# Side-chain changes in a nanobody against a dinitrogenase cofactor biosynthesis domain

The target is a dinitrogenase iron-molybdenum cofactor biosynthesis domain-containing protein from Bacillota.

Target sequence: MRVAIPTKNNRIDPQYSRAAEFTIYEIEIELVKKKEVVPLGKTAIADFLTEQDINAVICGNIRSSARNILRAKRIELTYGVLGEVDDVMIRYLSGERLGDIDENAYWKAGREGE

Starting nanobody, numbered sequentially: QVQLVESGGGVVQPGRSLRLSCAASGFTSSIALMGWYRQAPGKQRELVASIIIKDGTIKYADSVKGRFTISRDNSKNTMYLQMNSLKPEDTAVYYCATLLGLDGKLESYWGQGTQVTVSS

This is the structural model for those sequences.
């Protein structure tokens, strides 16, 4: 499983759409197999995530249009999260509910009505 | 340097018990997760049991649930796996593993493995 976090100075970039780089964790059996920081370059974020085989995103603020794009690509989303990327990853692997718990639970269960 | 040393493996008859130990040393940062993994001949490595250090959450593989117990001592540097009611399908090399958090390096470390053989 590959998890991407938009990153600035080893912290979650608060604005998903403004990210210049991502920290990508390769997770195997609840352990981090690999960690790398990958610049976005000129690639659109959604295309970048597909090229990097990303299965999940953990981020800060993200617009509803971008959230819909990730859902359409079957990418899991946890948003409203801040802090150091490694601390966030440890909390994620621990099973801690990150960010706004109500919004993230709603996203994972799918959208209610229109 | 990080070191993980497993012990307690051996050859036992079905229905018997073994206790594995993992001594961990050389850490420069906090341990986030500790676990036992196993790899049988010709199979992929699989999770057996793990402990999330922050809250003490324990997970077991379905195949060992109710038979195996993972624990660690109060010093949090030694982990144990109590294996009861052993079956031939538990035959594998058992590995201790840890996940560390530190200054831009979130890395996993593995022990050398200890052989467990269950046969009559």
């Amino acid at each position: 499983m590959r998890v991407a976090i938009p990153t600035k100075n080893n912290r979650i970039d608060p604005q998903y759409s403004r990210a210049a780089e991502f920290t990508i964790y390769e997770i195997e059996i609840e352990l981090v197999k690999k960690k790398e920081v990958v610049p976005l370059g000129k690639t659109a974020i959604a295309d970048f995530l597909t090229e990097q085989d990303i299965n999940a995103v953990i981020c800060g603020n993200i617009r509803s249009s971008a959230r819909n794009i990730l859902r359409a690509k079957r990418i899991e989303l946890t948003y409203g999260v801040l802090g150091e990327v490694d601390d966030v990853m440890i909390r994620y692997l621990s099973g801690e509910r990150l960010g706004d718990i109500d919004e993230n639970a709603y996203w994972k269960a799918g959208r209610e009505g229109e | 340097q990080v070191q993980l040393v497993e012990s307690g493996g051996g050859v036992v008859q079905p229905g018997r018990s073994l206790r594995l130990s993992c001594a961990a040393s050389g850490f420069t940062s906090s341990i986030a997760l500790m676990g036992w993994y196993r790899q049988a001949p010709g199979k992929q490595r699989e999770l057996v049991a793990s402990i999330i250090i922050k809250d003490g959450t324990i997970k077991y593989a379905d195949s060992v649930k109710g038979r195996f117990t993972i624990s660690r001592d109060n010093s949090k540097n030694t982990m144990y796996l109590q294996m009861n009611s052993l079956k031939p399908e538990d035959t594998a090399v058992y590995y201790c593993a840890t996940l560390l958090g530190l200054d831009g390096k979130l890395e996993s470390y593995w022990g050398q493995g200890t052989q467990v053989t269950v046969s009559s």

All structures and binding outcomes described here come from computation rather than measurement.

## I52F

I52F is predicted to bind better than the starting nanobody and becomes the baseline. In CDR2, Ile52 rests only against the target's Ser94, whereas Phe52 also reaches Glu30 and Leu93. The broad ring probably covers surface that isoleucine cannot span.

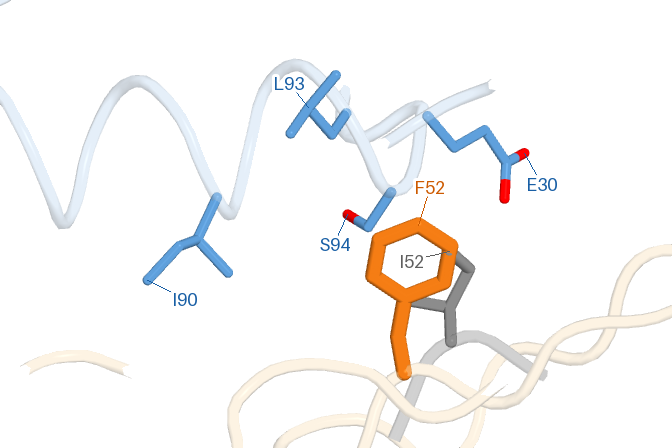
I52F, with the old side chain gray, the new one orange, and target Glu30, Ile90, Leu93 and Ser94 blue. Only one of the repeated predictions is pictured each time, with dashes for its possible hydrogen bonds; the text counts only contacts that most of the models share.

## K59N

With K59N, predicted binding is unchanged, so the baseline keeps lysine. Lys59 forms a salt bridge to target Glu30, hydrogen-bonds to the Leu93 backbone and lies against Ser94. Asn59 offers just a hydrogen bond to Glu30, which apparently suffices, even though binder Lys54 also loses its salt bridge to target Asp87.

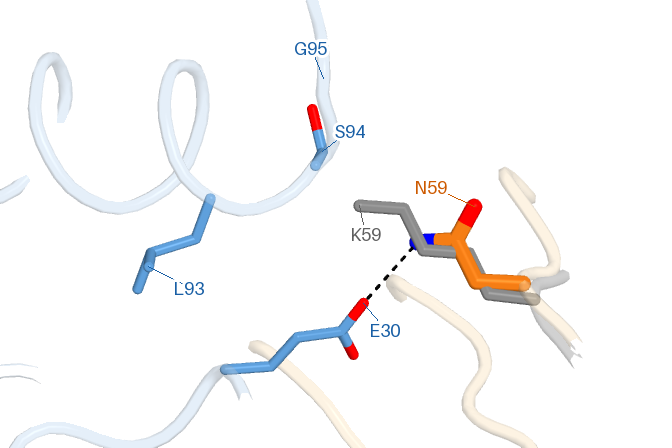
K59N beside target Glu30, Leu93 and Ser94.

## L99H

L99H is predicted to bind far worse. Leu99 in CDR3 makes a hydrophobic contact with target Val32, while His99 meets Ser94 in a different binding orientation. A polar ring seems a poor partner for valine.

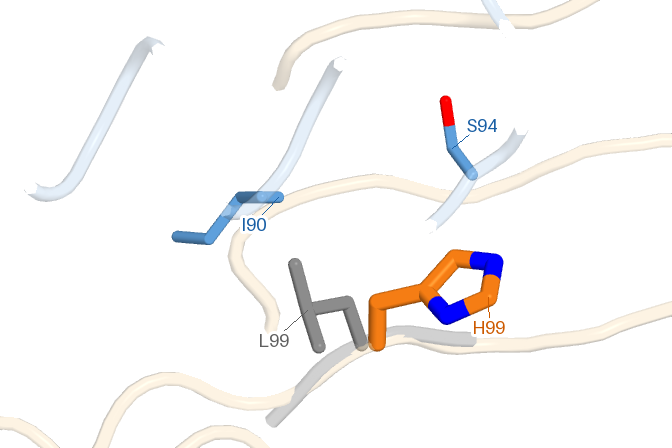
L99H near target Ile90 and Ser94, with the old binder superposed on the new pose.

## K59N+K105D

Predicted binding is greatly reduced by K59N+K105D. The nanobody cannot be placed reliably, so its new contacts are unknown. Since K59N alone is tolerated, suspicion falls on K105D or the combination. Lys105 grazes target Lys35 and Asp86, and an aspartate there might be repelled by Asp86.

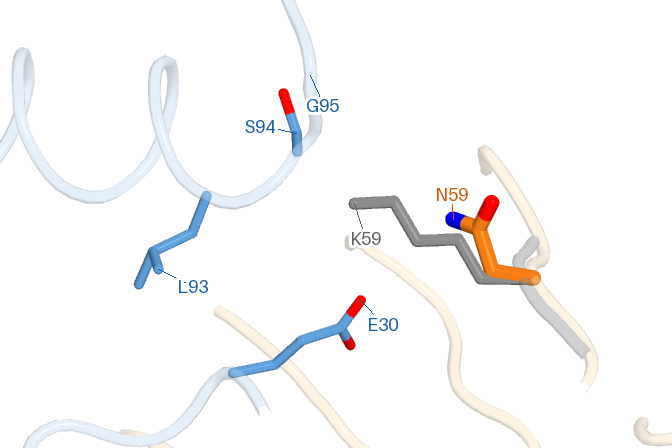
K59N near target Glu30, Leu93 and Ser94, with the variant superposed on the baseline pose.

## F52K

The F52K design is predicted to bind worse. Lys52 keeps the contact with target Ser94 but gives up Glu30 and Leu93. Binder Ala32 and Lys54 gain contacts around Ser94, while Arg45, Leu47 and Ser50 lose theirs with the target's Ile29–Glu30 loop. Even near a glutamate, the ring appears more useful than a positive charge.

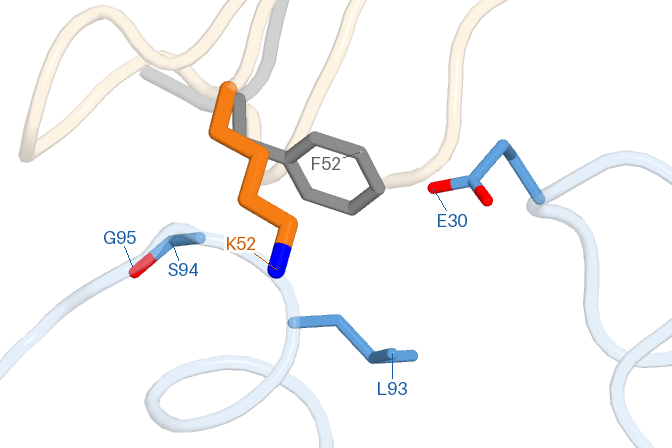
F52K near target Glu30, Leu93 and Ser94, with the old binder superposed on the new pose.

## D55N+K59T

D55N+K59T leaves predicted binding about the same and is not kept. Asn55 hydrogen-bonds to target Ser94, which Asp55 only brushes. Thr59 makes marginal contact with target Glu30 in place of lysine's interactions, and binder Lys54 loses its salt bridge. The gain may offset the losses, or none may matter much.

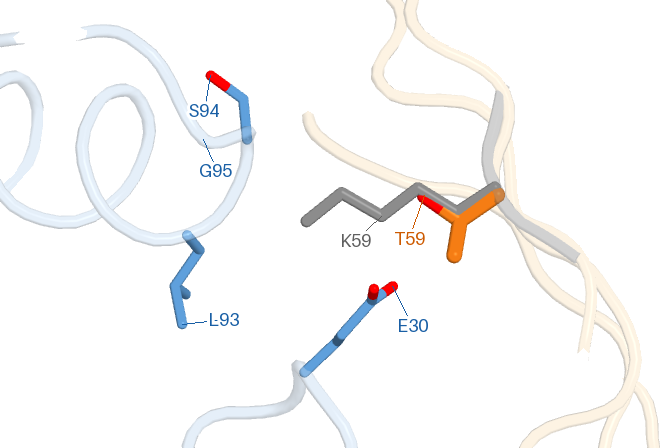
K59T beside target Glu30, Leu93 and Ser94.

## K59F

K59F reduces predicted binding. Phe59 trades lysine's polar bonds for packing against target Ser94 and Gly95, and the nanobody shifts. Binder Leu33 gains contact with target Ile90, Leu93 and Ser94, but framework Tyr37 and Leu47 let go of target Ile29 and Glu30. Because asparagine and threonine are tolerated, the bulky ring is a likelier cause than the missing charge.

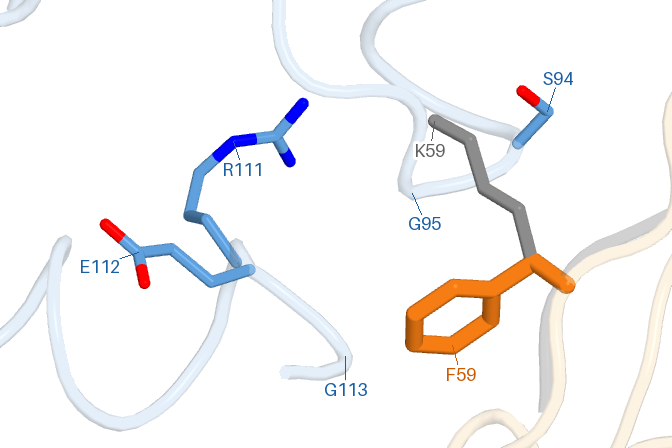
K59F near target Ser94 and Gly95, with the old binder superposed on the new pose.

## K54S+K105G

Predicted binding holds steady with K54S+K105G, and the baseline stands. Ser54 lacks lysine's salt bridge to target Asp87, and position 105 stays peripheral. Binder Gly104 loses its backbone bond to target Lys35. In possible compensation, binder Leu102 settles against target Asp86 and Asp87, and binder Lys59 bonds to the Ser94 backbone. Neither replaced lysine looks essential.

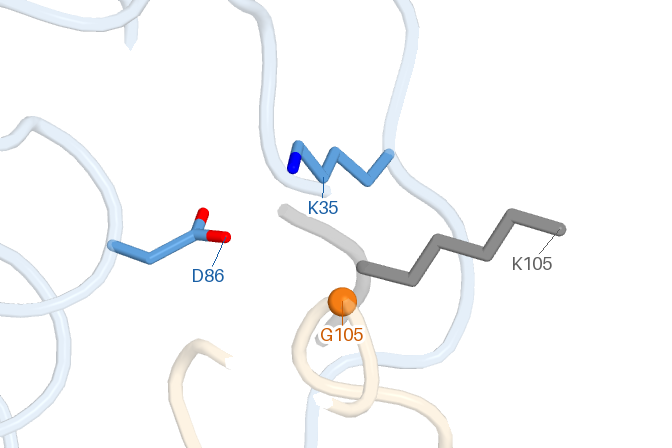
K105G beside target Lys35 and Asp86.

## A97I+G104K

A97I+G104K is predicted to bind much worse. In the baseline, Ala97 just reaches target Leu31 and the Gly104 backbone hydrogen-bonds to target Lys35. The variant gives no dependable complex to inspect. Crowding by Ile97 and repulsion between Lys104 and Lys35 are both plausible, but cannot be separated.

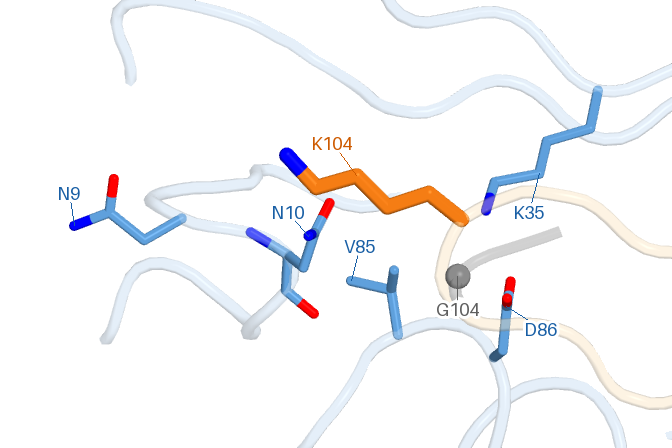
G104K near target Asn10, Lys35 and Asp86, with the variant superposed on the baseline pose.

## K54R+G104H

Predicted binding is improved by K54R+G104H, and both changes enter the baseline. His104 preserves the backbone bond to target Lys35, while its ring lies against Asn10 and hydrogen-bonds to Glu84. Position 54 exchanges a salt bridge with target Asp87 for proximity to the like-charged Arg91. The contacts suggest histidine as the source of the gain, though this pair alone cannot establish that.

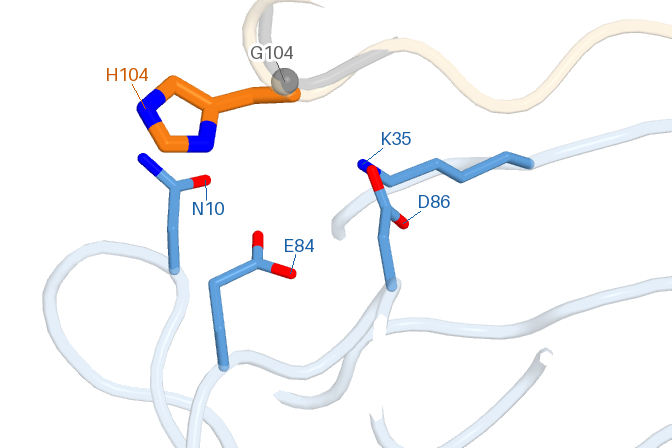
G104H among target Asn10, Lys35, Glu84 and Asp86.

## T57L+A97V

With T57L+A97V, the nanobody is predicted to bind worse. Leu57, like threonine, only skims target Ser94, while Val97 makes fuller contact with target Leu31 than alanine does. However, binder Arg45, Leu47 and Ser50 disengage from target Ile29 and Glu30. Added bulk at either position may ease the nanobody off that loop.

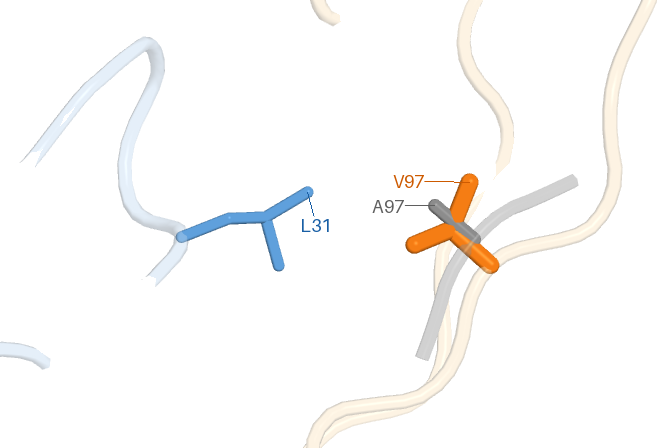
A97V beside target Leu31.

## L106F

Predicted binding is reduced with L106F. Leu106 sits in a largely hydrophobic patch formed by target Val32, Asp86, Met89 and Ile90. Phe106 keeps these partners and adds Tyr25, and binder Lys59 gains packing against target Glu30, but His104 loses its bond to target Glu84. These contacts do not clearly explain the decline, although leucine's shape may simply fit better.

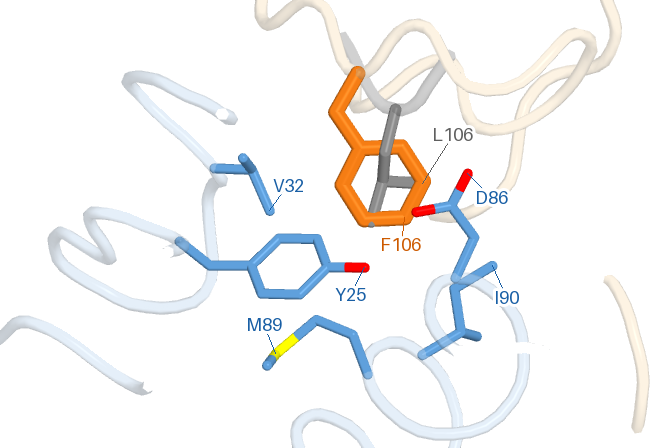
L106F among target Tyr25, Val32, Asp86, Met89 and Ile90.

## R54A

R54A makes no appreciable difference to predicted binding, so arginine stays. Alanine removes the like charge near target Arg91 and makes no lasting contact itself. This side chain seems dispensable, which strengthens the case for His104 in the earlier pair.

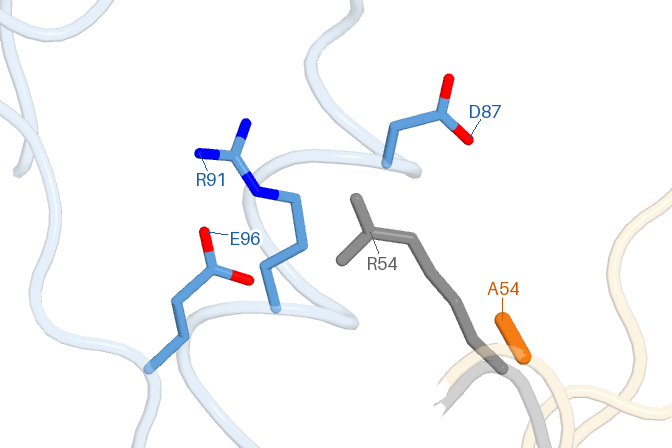
R54A near target Asp87, Arg91 and Glu96.

## F52L

F52L sharply reduces predicted binding. Leu52 touches target Ser94 but not Glu30 or Leu93, and binder Lys59 no longer lies against Ser94. Isoleucine, lysine and leucine all fall short of phenylalanine, suggesting that the ring's reach matters more than hydrophobicity alone.

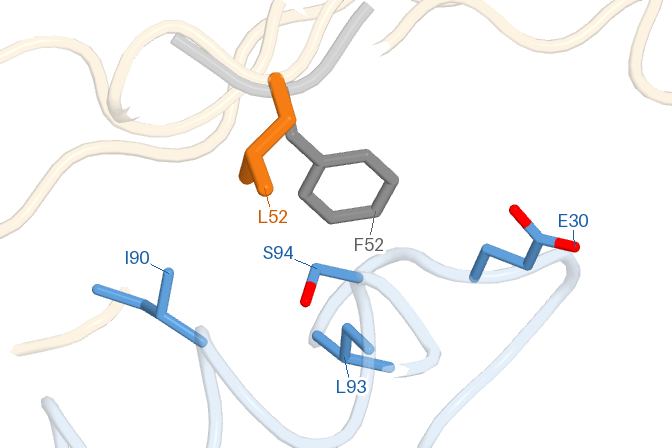
F52L beside target Glu30, Ile90, Leu93 and Ser94.

## A32Y+S108L

The A32Y+S108L design is predicted to bind far worse. No trustworthy pose emerges. In the baseline, Ala32 of CDR1 sits against target Ile90, while Ser108 contacts target Leu31 and hydrogen-bonds to the Val32 backbone. Both changes enlarge small residues already touching the target, so either could cause crowding.

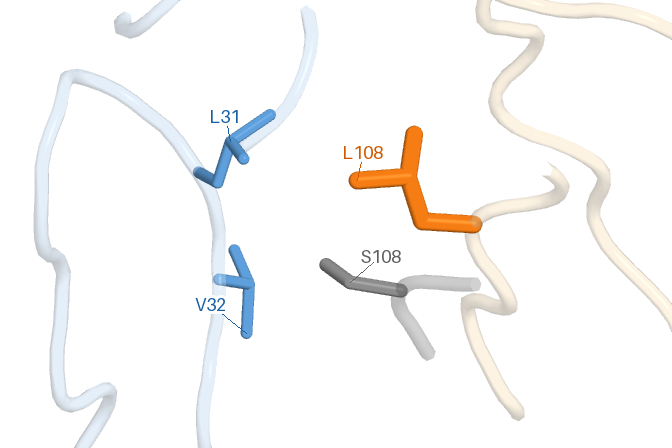
S108L near target Leu31 and Val32, with the variant superposed on the baseline pose.

## L106H

With L106H, predicted binding is greatly reduced. His106 leaves the target's Val32, Asp86, Met89 and Ile90 for Lys35, and binder His104 loses its hold on target Asn10, Lys35 and Glu84. The hydrophobic patch probably disfavors a polar ring, unsettling the neighboring stretch of CDR3.

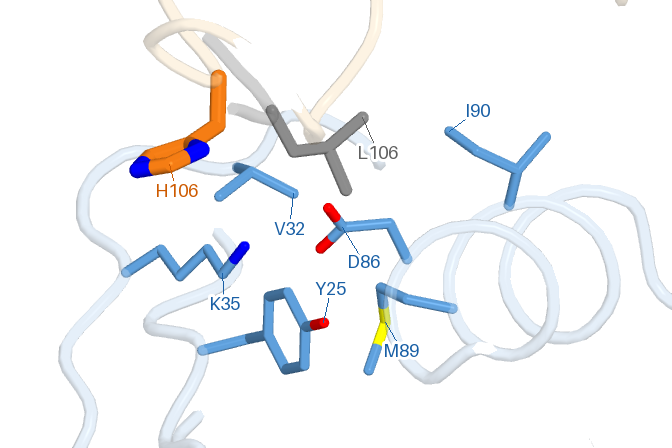
L106H with target Val32, Lys35, Asp86, Met89 and Ile90.

## G101K

G101K is predicted to bind better and is kept. Gly101 has no stable target contact, whereas Lys101 forms salt bridges with target Glu84 and Asp87 and lies along Asp86, Asp87 and Ile90. A long, positive side chain suits this acidic cluster, apparently outweighing the loss of binder His104's hydrogen bond to Glu84.

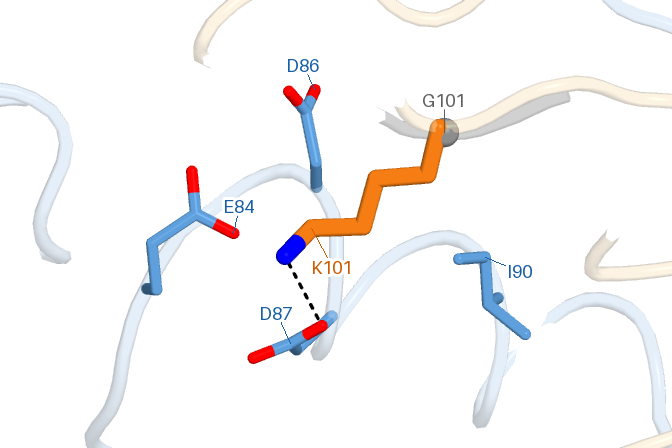
G101K among target Glu84, Asp86, Asp87 and Ile90.

## I52F+K54R+G101K+G104H

The best design of the series carries I52F+K54R+G101K+G104H. It is predicted to bind far better than the starting nanobody, with a confidently modelled interface.

Final sequence: QVQLVESGGGVVQPGRSLRLSCAASGFTSSIALMGWYRQAPGKQRELVASIFIRDGTIKYADSVKGRFTISRDNSKNTMYLQMNSLKPEDTAVYYCATLLKLDHKLESYWGQGTQVTVSS

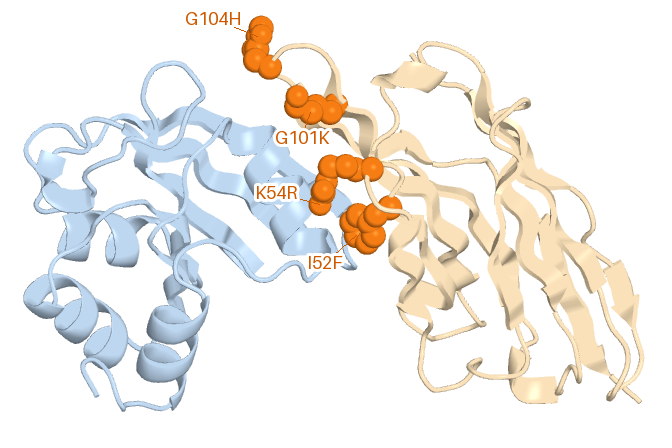
The final complex, with the target pale blue, the binder pale orange and side chains that differ from the start as orange spheres.

## What this target wants from a binder

The predictions favor a hydrophobic center of well-fitting side chains: Phe52 against target Glu30, Leu93 and Ser94, Leu99 against Val32, and Leu106 in the patch around Val32, Met89 and Ile90. Alongside it, they favor Lys101 facing the target's acidic Glu84 and Asp87, and probably His104 by Asn10 and Lys35.

Binder Tyr37, Arg45, Leu47, Ser50 and Trp110 hold the target's Ile29–Leu31 stretch. They are never varied, but designs that loosen this grip are predicted to bind worse. Position 54 is permissive, and position 59 accepts lysine or a smaller polar residue.

The predictions argue against histidine at 99 or 106, phenylalanine at 59 or 106, and giving up the ring at 52. Larger residues at 32, 57, 97 and 108, lysine at 104 and aspartate at 105 also warrant caution, though that evidence comes only from paired changes.